Engineer: The target is a bacterial BrnT family toxin, with this sequence: MLIRFEWDEAKSQSNQRKHGVSFEEACQVFRDPLHVSVQDRIEGSEQRWQTLGLVQDRPLLLVAHTLRDQEGTEIVRIISARKATPIERRRYEQENG

The starting minibinder is: SEEAERLLEELLAEMEKLMSIPDEAFKERVRMIKGTGEAMKAAGKSYIEIQTLLKFFLPVLFGRFSQYSQYEPKPKELLKEIYRAAKAAQ

Structure prediction before any mutation:
């Protein structure tokens, strides 16, 4: 099974300006062995998710993304990324404590 | 690490139990995830590397098949234990 990442490059640049996080950096949350993913309600053909994870040299991130299955490959589309709130950090800690 | 290996085998065994659910689409996805973990182990990948990939796929499985979410807690617990065991052995 494979994982692919995709995003709108203009949105990655906007996210960098607004939140200090590029989507290249954001996708690294999935390399955190302790990342926490929560599914939002399904809209259309793409499932919406929020993932909390640690990336090197960054505070805990909250990444909003979608998932879709394409012939056994999971396609992750990054929507936005930002520093996690204190509540979200507590959720990450509780899930991993 | 012997403990990380034991926990990974326990996780794979828990996933095998899910194969008893009479839902062919669910079983096929479980088989693919389990098979990926087995192939990585056979290829000599580190237990952290295997754990991290399975950590991605298992929540997706139970999100896609939410009618079976009652079975998620045990695999989820085992993933955390595999990481802890593999980390302790470094």
């Amino acid at each position: 099974m494979l994982i692919r990442f995709e995003w709108d490059e203009a949105k990655s640049q906007s996210n960098q300006r607004k939140h200090g996080v590029s989507f290249e950096e954001a996708c690294q949350v999935f390399r955190d062995p302790l990342h926490v993913s929560v599914q939002d309600r399904i809209e259309g053909s793409e499932q919406r998710w929020q993932t909390l994870g640690l990336v090197q040299d960054r505070p805990l991130l909250l990444v909003a993304h979608t998932l879709r299955d394409q012939e056994g490959t999971e396609i992750v589309r990054i929507i936005s990324a930002r520093k996690a709130t204190p509540i979200e950090r507590r959720r990450y800690e509780q899930e991993n404590g | 690490s012997e403990e990380a290996e034991r926990l990974l085998e326990e996780l794979l065994a828990e996933m095998e139990k899910l194969m008893s659910i009479p839902d062919e689409a669910f079983k096929e996805r479980v088989r693919m995830i389990k098979g990926t973990g087995e192939a990585m182990k056979a290829a000599g990948k580190s237990y952290i590397e295997i754990q991290t990939l399975l950590k991605f796929f298992l929540p997706v499985l139970f999100g896609r098949f939410s009618q079976y979410s009652q079975y998620e807690p045990k695999p989820k617990e085992l993933l955390k234990e595999i990481y802890r065991a593999a980390k302790a052995a470094q």

Analyst: All structures and binding effects here are computed predictions, not experimental findings.

Engineer: The first round changes the binder's Met32, which rests against the target's Met1 from helix 2. What does Met32Ile do?

Analyst: It ranks far lower than the starting design, which remains the parent sequence, our running best. No reliable bound arrangement emerges. Isoleucine is also hydrophobic, but being shorter and branched near the backbone, it may lack methionine's flexible reach.

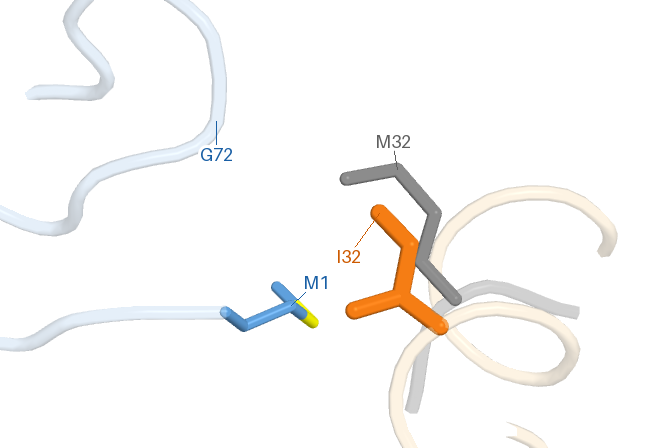
Met32Ile overlaid on the parent's pose near target Met1 and Gly72, with the old side chain gray, the new one orange and target residues blue. These views use one predicted model apiece and draw its polar contacts as dashes; the text goes by what most predictions agree on, which may be fewer bonds.

Engineer: In the same helix, Arg29 touches target Met1 and forms salt bridges with target Asp69 and Glu74. How about Arg29Lys?

Analyst: That is a large predicted loss, and the binder's placement becomes uncertain. Lysine keeps the charge, so arginine's broad guanidinium group is probably what lets it span both acids.

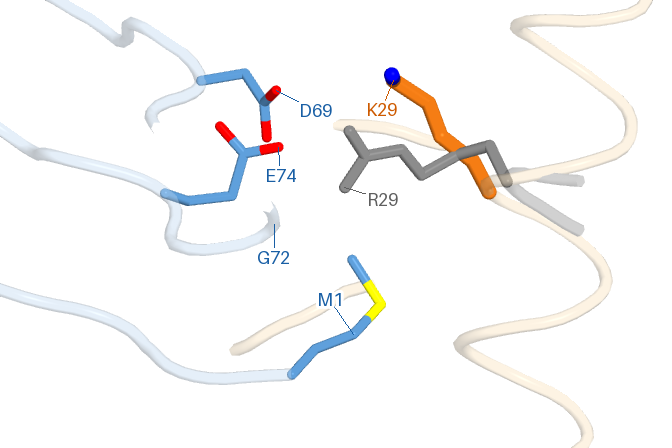
Arg29Lys overlaid on the parent's pose, with target Met1, Asp69, Gly72 and Glu74.

Engineer: And Arg29Lys together with Ala13Gly? Ala13, in helix 1, has no consistent contact with the target.

Analyst: The pair also ranks far lower, with no dependable pose. Glycine can loosen a helix, but Arg29Lys alone is enough for such a drop.

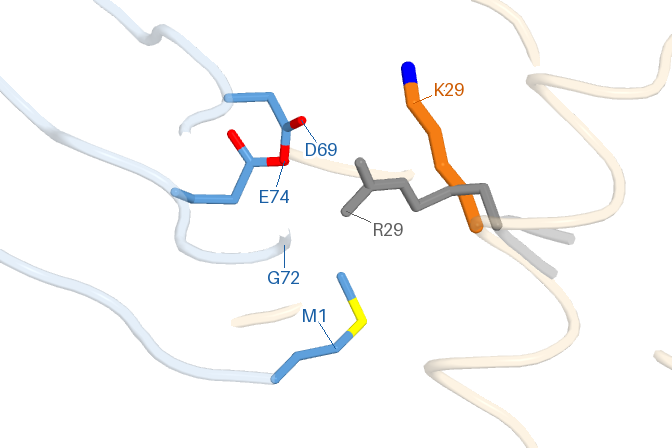
Arg29Lys from this pair, overlaid on the parent's pose near target Met1, Asp69, Gly72 and Glu74.

Engineer: Next come Ser20Lys and Phe57Leu. Ser20, in helix 1, makes no lasting target contact, while Phe57, in helix 3, lies against target Met1, Ile3 and Glu74.

Analyst: This variant is predicted to bind more weakly, so the parent stays. Lys20 remains uninvolved, and Leu57 keeps Met1 and Ile3 but misses Glu74. The binder's Phe56 also loses Glu74 and its Arg84 loses a hydrogen bond to the target's Asn96 backbone, despite added contact around target Met1 and Pro33. The smaller leucine may underfill the site, though neither change is tested alone.

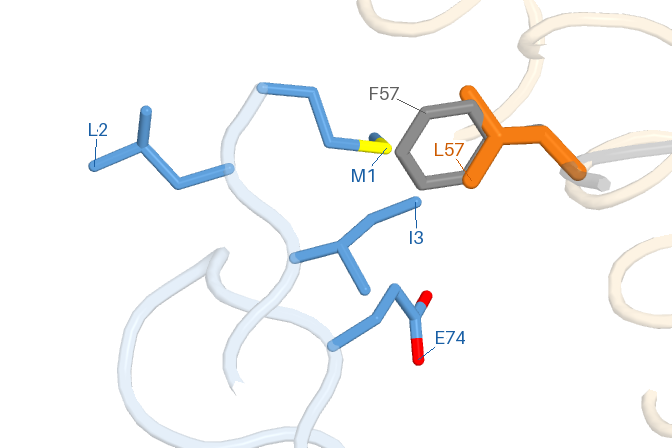
Phe57Leu with target Met1, Leu2, Ile3 and Glu74.

Engineer: Tyr83, in helix 4, covers Pro33 and Leu34 in a target loop. What happens with Tyr83His?

Analyst: It is predicted to diminish binding sharply, leaving no trustworthy pose. Histidine's smaller, more polar ring is likely a poor cover for this hydrophobic patch.

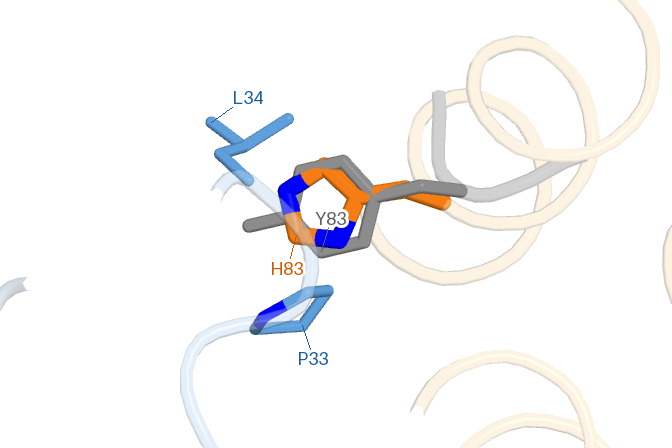
Tyr83His beside target Pro33 and Leu34.

Engineer: Back at the binder residue resting on target Met1, what about Met32Arg?

Analyst: It ranks far lower, without a convincing docked position. Arginine has the length isoleucine lacks, but its charged tip may suit this spot less well than methionine's nonpolar end.

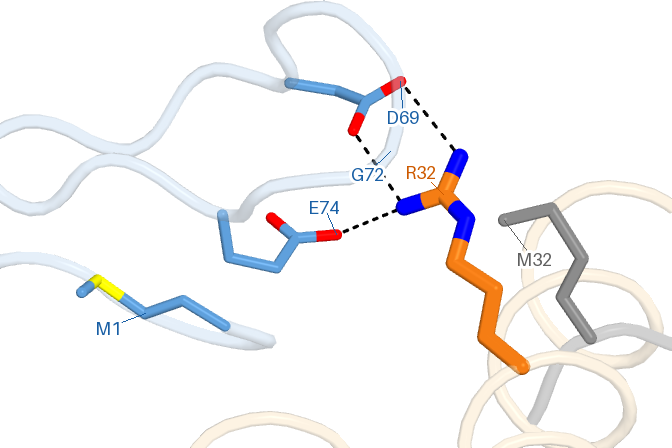
Met32Arg with target Met1, Asp69, Gly72 and Glu74.

Engineer: Now Leu53Arg with Ser66Pro. Leu53, in helix 3, only grazes target Ile3, and Ser66 sits in a binder loop without regular target contact.

Analyst: Together they give a predicted gain and become the parent sequence. Arg53 lies against Ile3 and hydrogen-bonds to the target's Met1 backbone, while Pro66 makes no stable contact. Arginine's long stem and polar tip plausibly fit here, but proline could help by stiffening the loop, so the credit can't be divided.

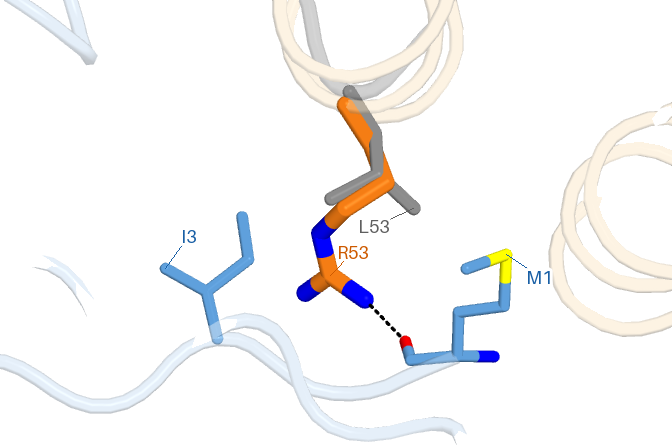
Leu53Arg with target Met1 and Ile3.

Engineer: Gln51, in helix 3, touches target Pro33 and hydrogen-bonds to its backbone. How does Gln51Met fare?

Analyst: It is predicted to bind more tightly and is carried forward. Met51 gives up the hydrogen bond but stays against Pro33. The binder's Ile48 and Lys55 now touch that proline too, and its Met32 reaches target Gly72. Nonpolar cover for the proline ring seems worth more than the lost bond.

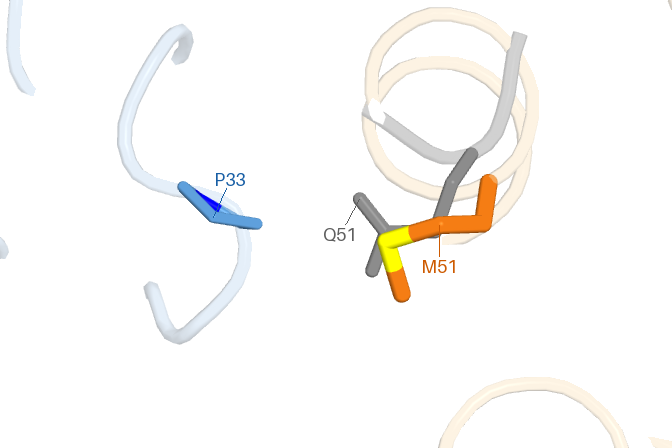
Gln51Met beside target Pro33.

Engineer: Consider Thr36Ile with Phe56Val. Thr36, in helix 2, hydrogen-bonds to the target's Met1 backbone. Phe56, in helix 3, nestles among target Ile3, Phe30, Leu67, Glu74 and Val76.

Analyst: The predicted loss is large, and the complex can't be placed reliably. Isoleucine has no hydroxyl for that bond, and valine would leave much of the mostly hydrophobic pocket empty. Either could be responsible.

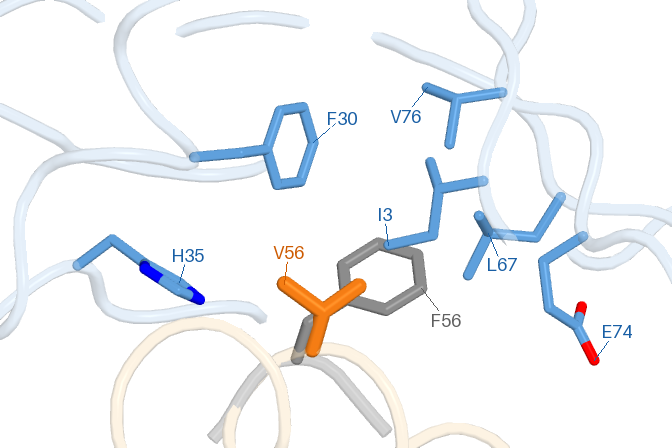
Phe56Val among target Ile3, Phe30, His35, Leu67, Glu74 and Val76.

Engineer: What about Phe56Pro, in that same pocket, with Gly63Leu? Gly63, further along helix 3, just brushes target Gln39, Ile42 and Gln47.

Analyst: This ranks far lower, with no credible binding arrangement. Proline removes the aromatic ring and may bend the helix, while leucine may crowd a tight spot. Their effects aren't separated.

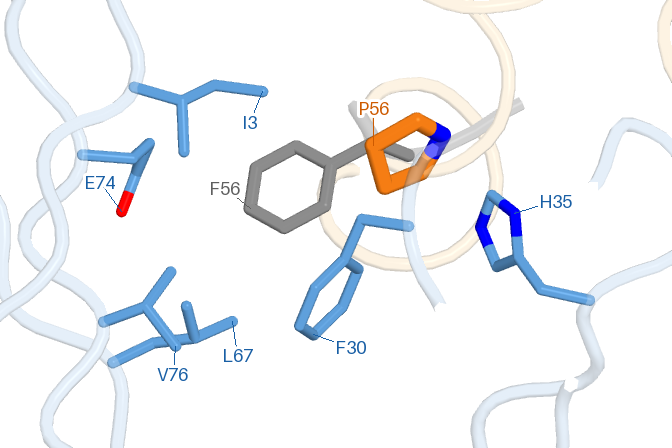
Phe56Pro overlaid on the parent's pose, with target Ile3, Phe30, His35, Leu67, Glu74 and Val76.

Engineer: Pro59, within helix 3, leans on target Trp49. What does Pro59Thr give?

Analyst: It is predicted to boost binding, and it joins the parent sequence. Thr59 keeps the Trp49 contact. The binder's Lys55 trades packing against target Pro33 and Leu34 for hydrogen bonds to the Pro33 and His35 backbones, and its Phe57 adds target Leu2. Restoring the backbone NH that proline lacks may let the helix seat its neighbors better.

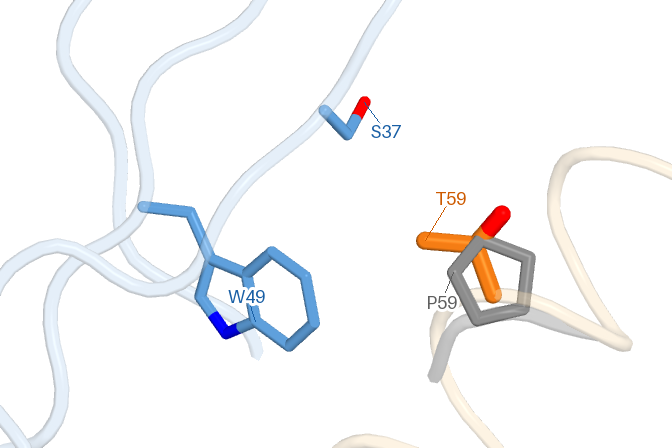
Pro59Thr with target Ser37 and Trp49.

Engineer: Lys76, in helix 4, makes a salt bridge with target Glu95. And Lys76Tyr?

Analyst: It ranks about level, so the parent keeps lysine. Tyr76 has no persistent target contact, which suggests the bridge adds little, as is common for charge pairs exposed to water.

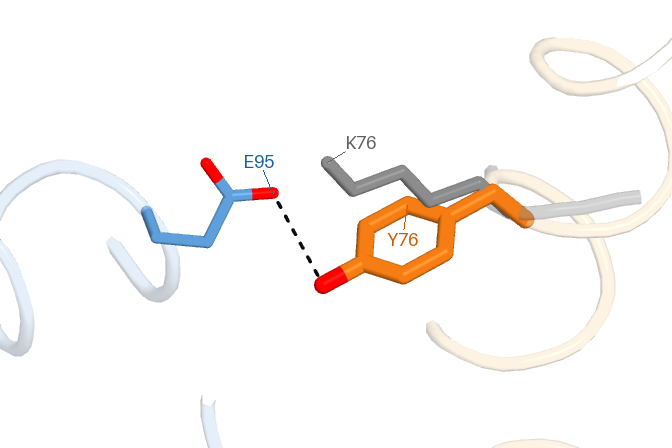
Lys76Tyr near target Glu95.

Engineer: Take Met32Phe with Phe56Trp. Met32 now touches target Met1 and Gly72, and Phe56 still occupies the pocket around target Phe30 and Leu67.

Analyst: The pair is predicted to bind much more weakly, and no firm pose is found. Both side chains grow bulkier, so crowding at either site is plausible, but neither change is isolated.

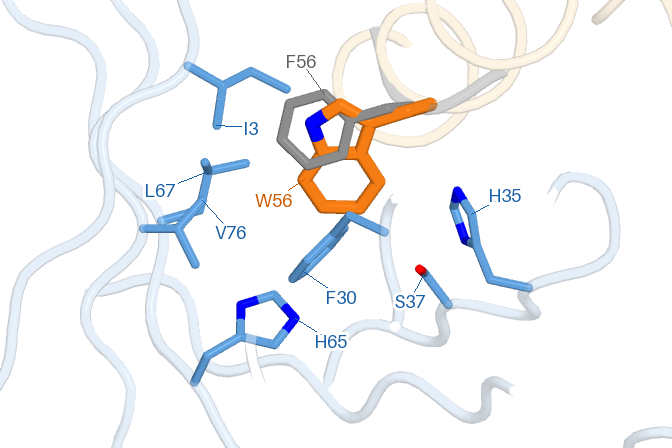
Phe56Trp among target Ile3, Phe30, His35, Ser37, His65, Leu67 and Val76.

Engineer: Met51 rests on target Pro33. What does the reversal, Met51Gln, do now that Thr59 is present?

Analyst: It ranks lower, so methionine stays. Gln51 regains its hydrogen bond to the Pro33 backbone, while the binder's Lys55 loses its own and returns to lying against target Pro33 and Leu34. The two may compete for that backbone, and the result again points to a nonpolar residue at 51.

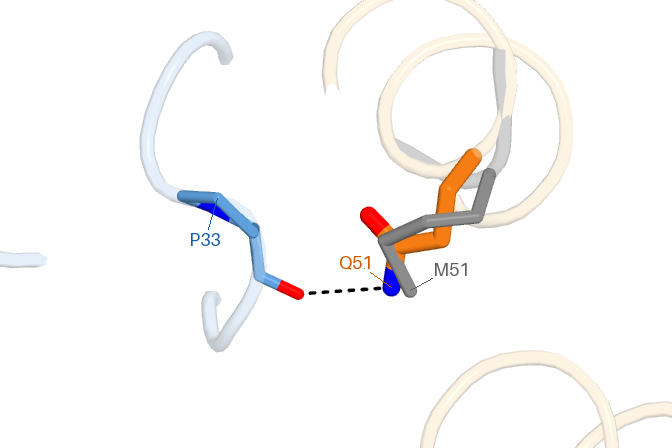
Met51Gln beside target Pro33.

Engineer: Arg64, in helix 3, forms a salt bridge with target Glu74. How does Arg64Gln compare?

Analyst: It brings a large predicted loss. Gln64 makes only glancing contact with target Gln47. The binder's Phe56 picks up target His35 but loses Glu74, its Arg29 leaves target Met1, and its Met51 leaves target Pro33. Unlike the Lys76 bridge, this one appears to hold the wider interface in position.

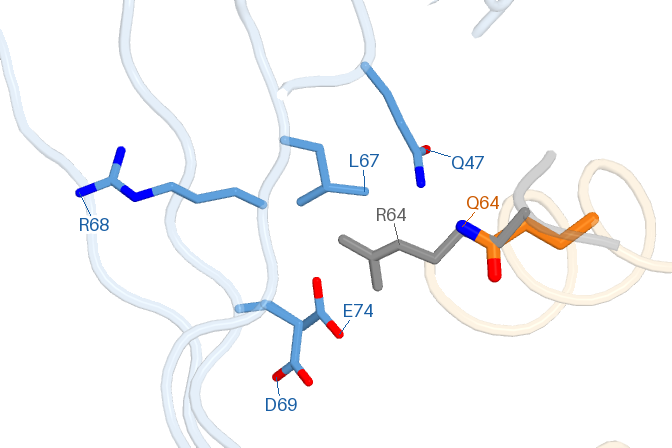
Arg64Gln with target Gln47, Leu67, Arg68, Asp69 and Glu74.

Engineer: What about Met32Arg with Arg53Gln? In the parent, Met32 meets target Met1 and Gly72, and Arg53 lies along target Ile3.

Analyst: They rank far lower and aren't kept. Arg32 touches Met1 and forms a salt bridge with target Asp69, but loses Gly72, and Gln53 scarcely reaches Ile3. Despite some new contacts elsewhere, the binder's Met51 loses target Pro33 and its Phe56 loses target Glu74. The new bridge apparently can't offset the disturbed packing. Met32Arg alone also ranks far lower in an earlier parent, so Gln53's share is unclear.

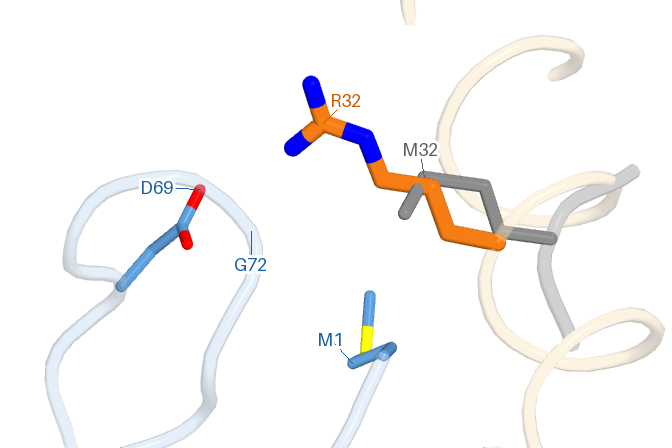
Met32Arg from this pair, with target Met1, Asp69 and Gly72.

Engineer: Which design is best overall?

Analyst: The one carrying Gln51Met, Leu53Arg, Pro59Thr and Ser66Pro. It ranks far higher than the start, and its interface is predicted with confidence. Its sequence is: SEEAERLLEELLAEMEKLMSIPDEAFKERVRMIKGTGEAMKAAGKSYIEIMTRLKFFLTVLFGRFPQYSQYEPKPKELLKEIYRAAKAAQ

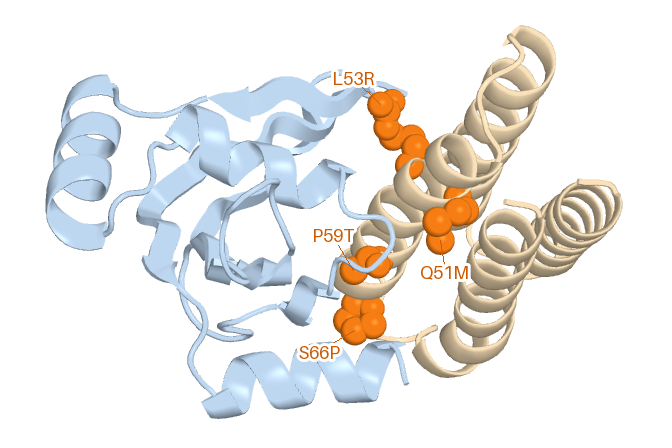
The final complex, with the target pale blue, the binder pale orange and side chains that differ from the start as orange spheres.

Engineer: So what does this target want from a binder?

Analyst: The predictions favor hydrophobic packing held in place by arginines. The binder's Phe56 fills the pocket of target Ile3, Phe30, Leu67 and Val76. Its Met32, Ile33, Thr36 and Phe57 gather around the target's N-terminus, with Arg53, introduced alongside Pro66, against Ile3. Flexible, nonpolar methionine is preferred at 32. Binder Arg29 and Arg64 both engage target Glu74, and Arg29 also reaches Asp69.

At the target's Pro33 loop, the predictions favor nonpolar Met51 and the large ring of Tyr83, with Lys55 supplying hydrogen bonds to the backbone. Against target Trp49, threonine is preferred to a mid-helix proline at 59. Position 76 tolerates losing its charge.

They argue against lysine at 29, glutamine at 51 or 64, isoleucine or arginine at 32, and histidine at 83. Replacing Phe56, Phe57 or Thr36 also looks risky, though that evidence comes only from paired changes.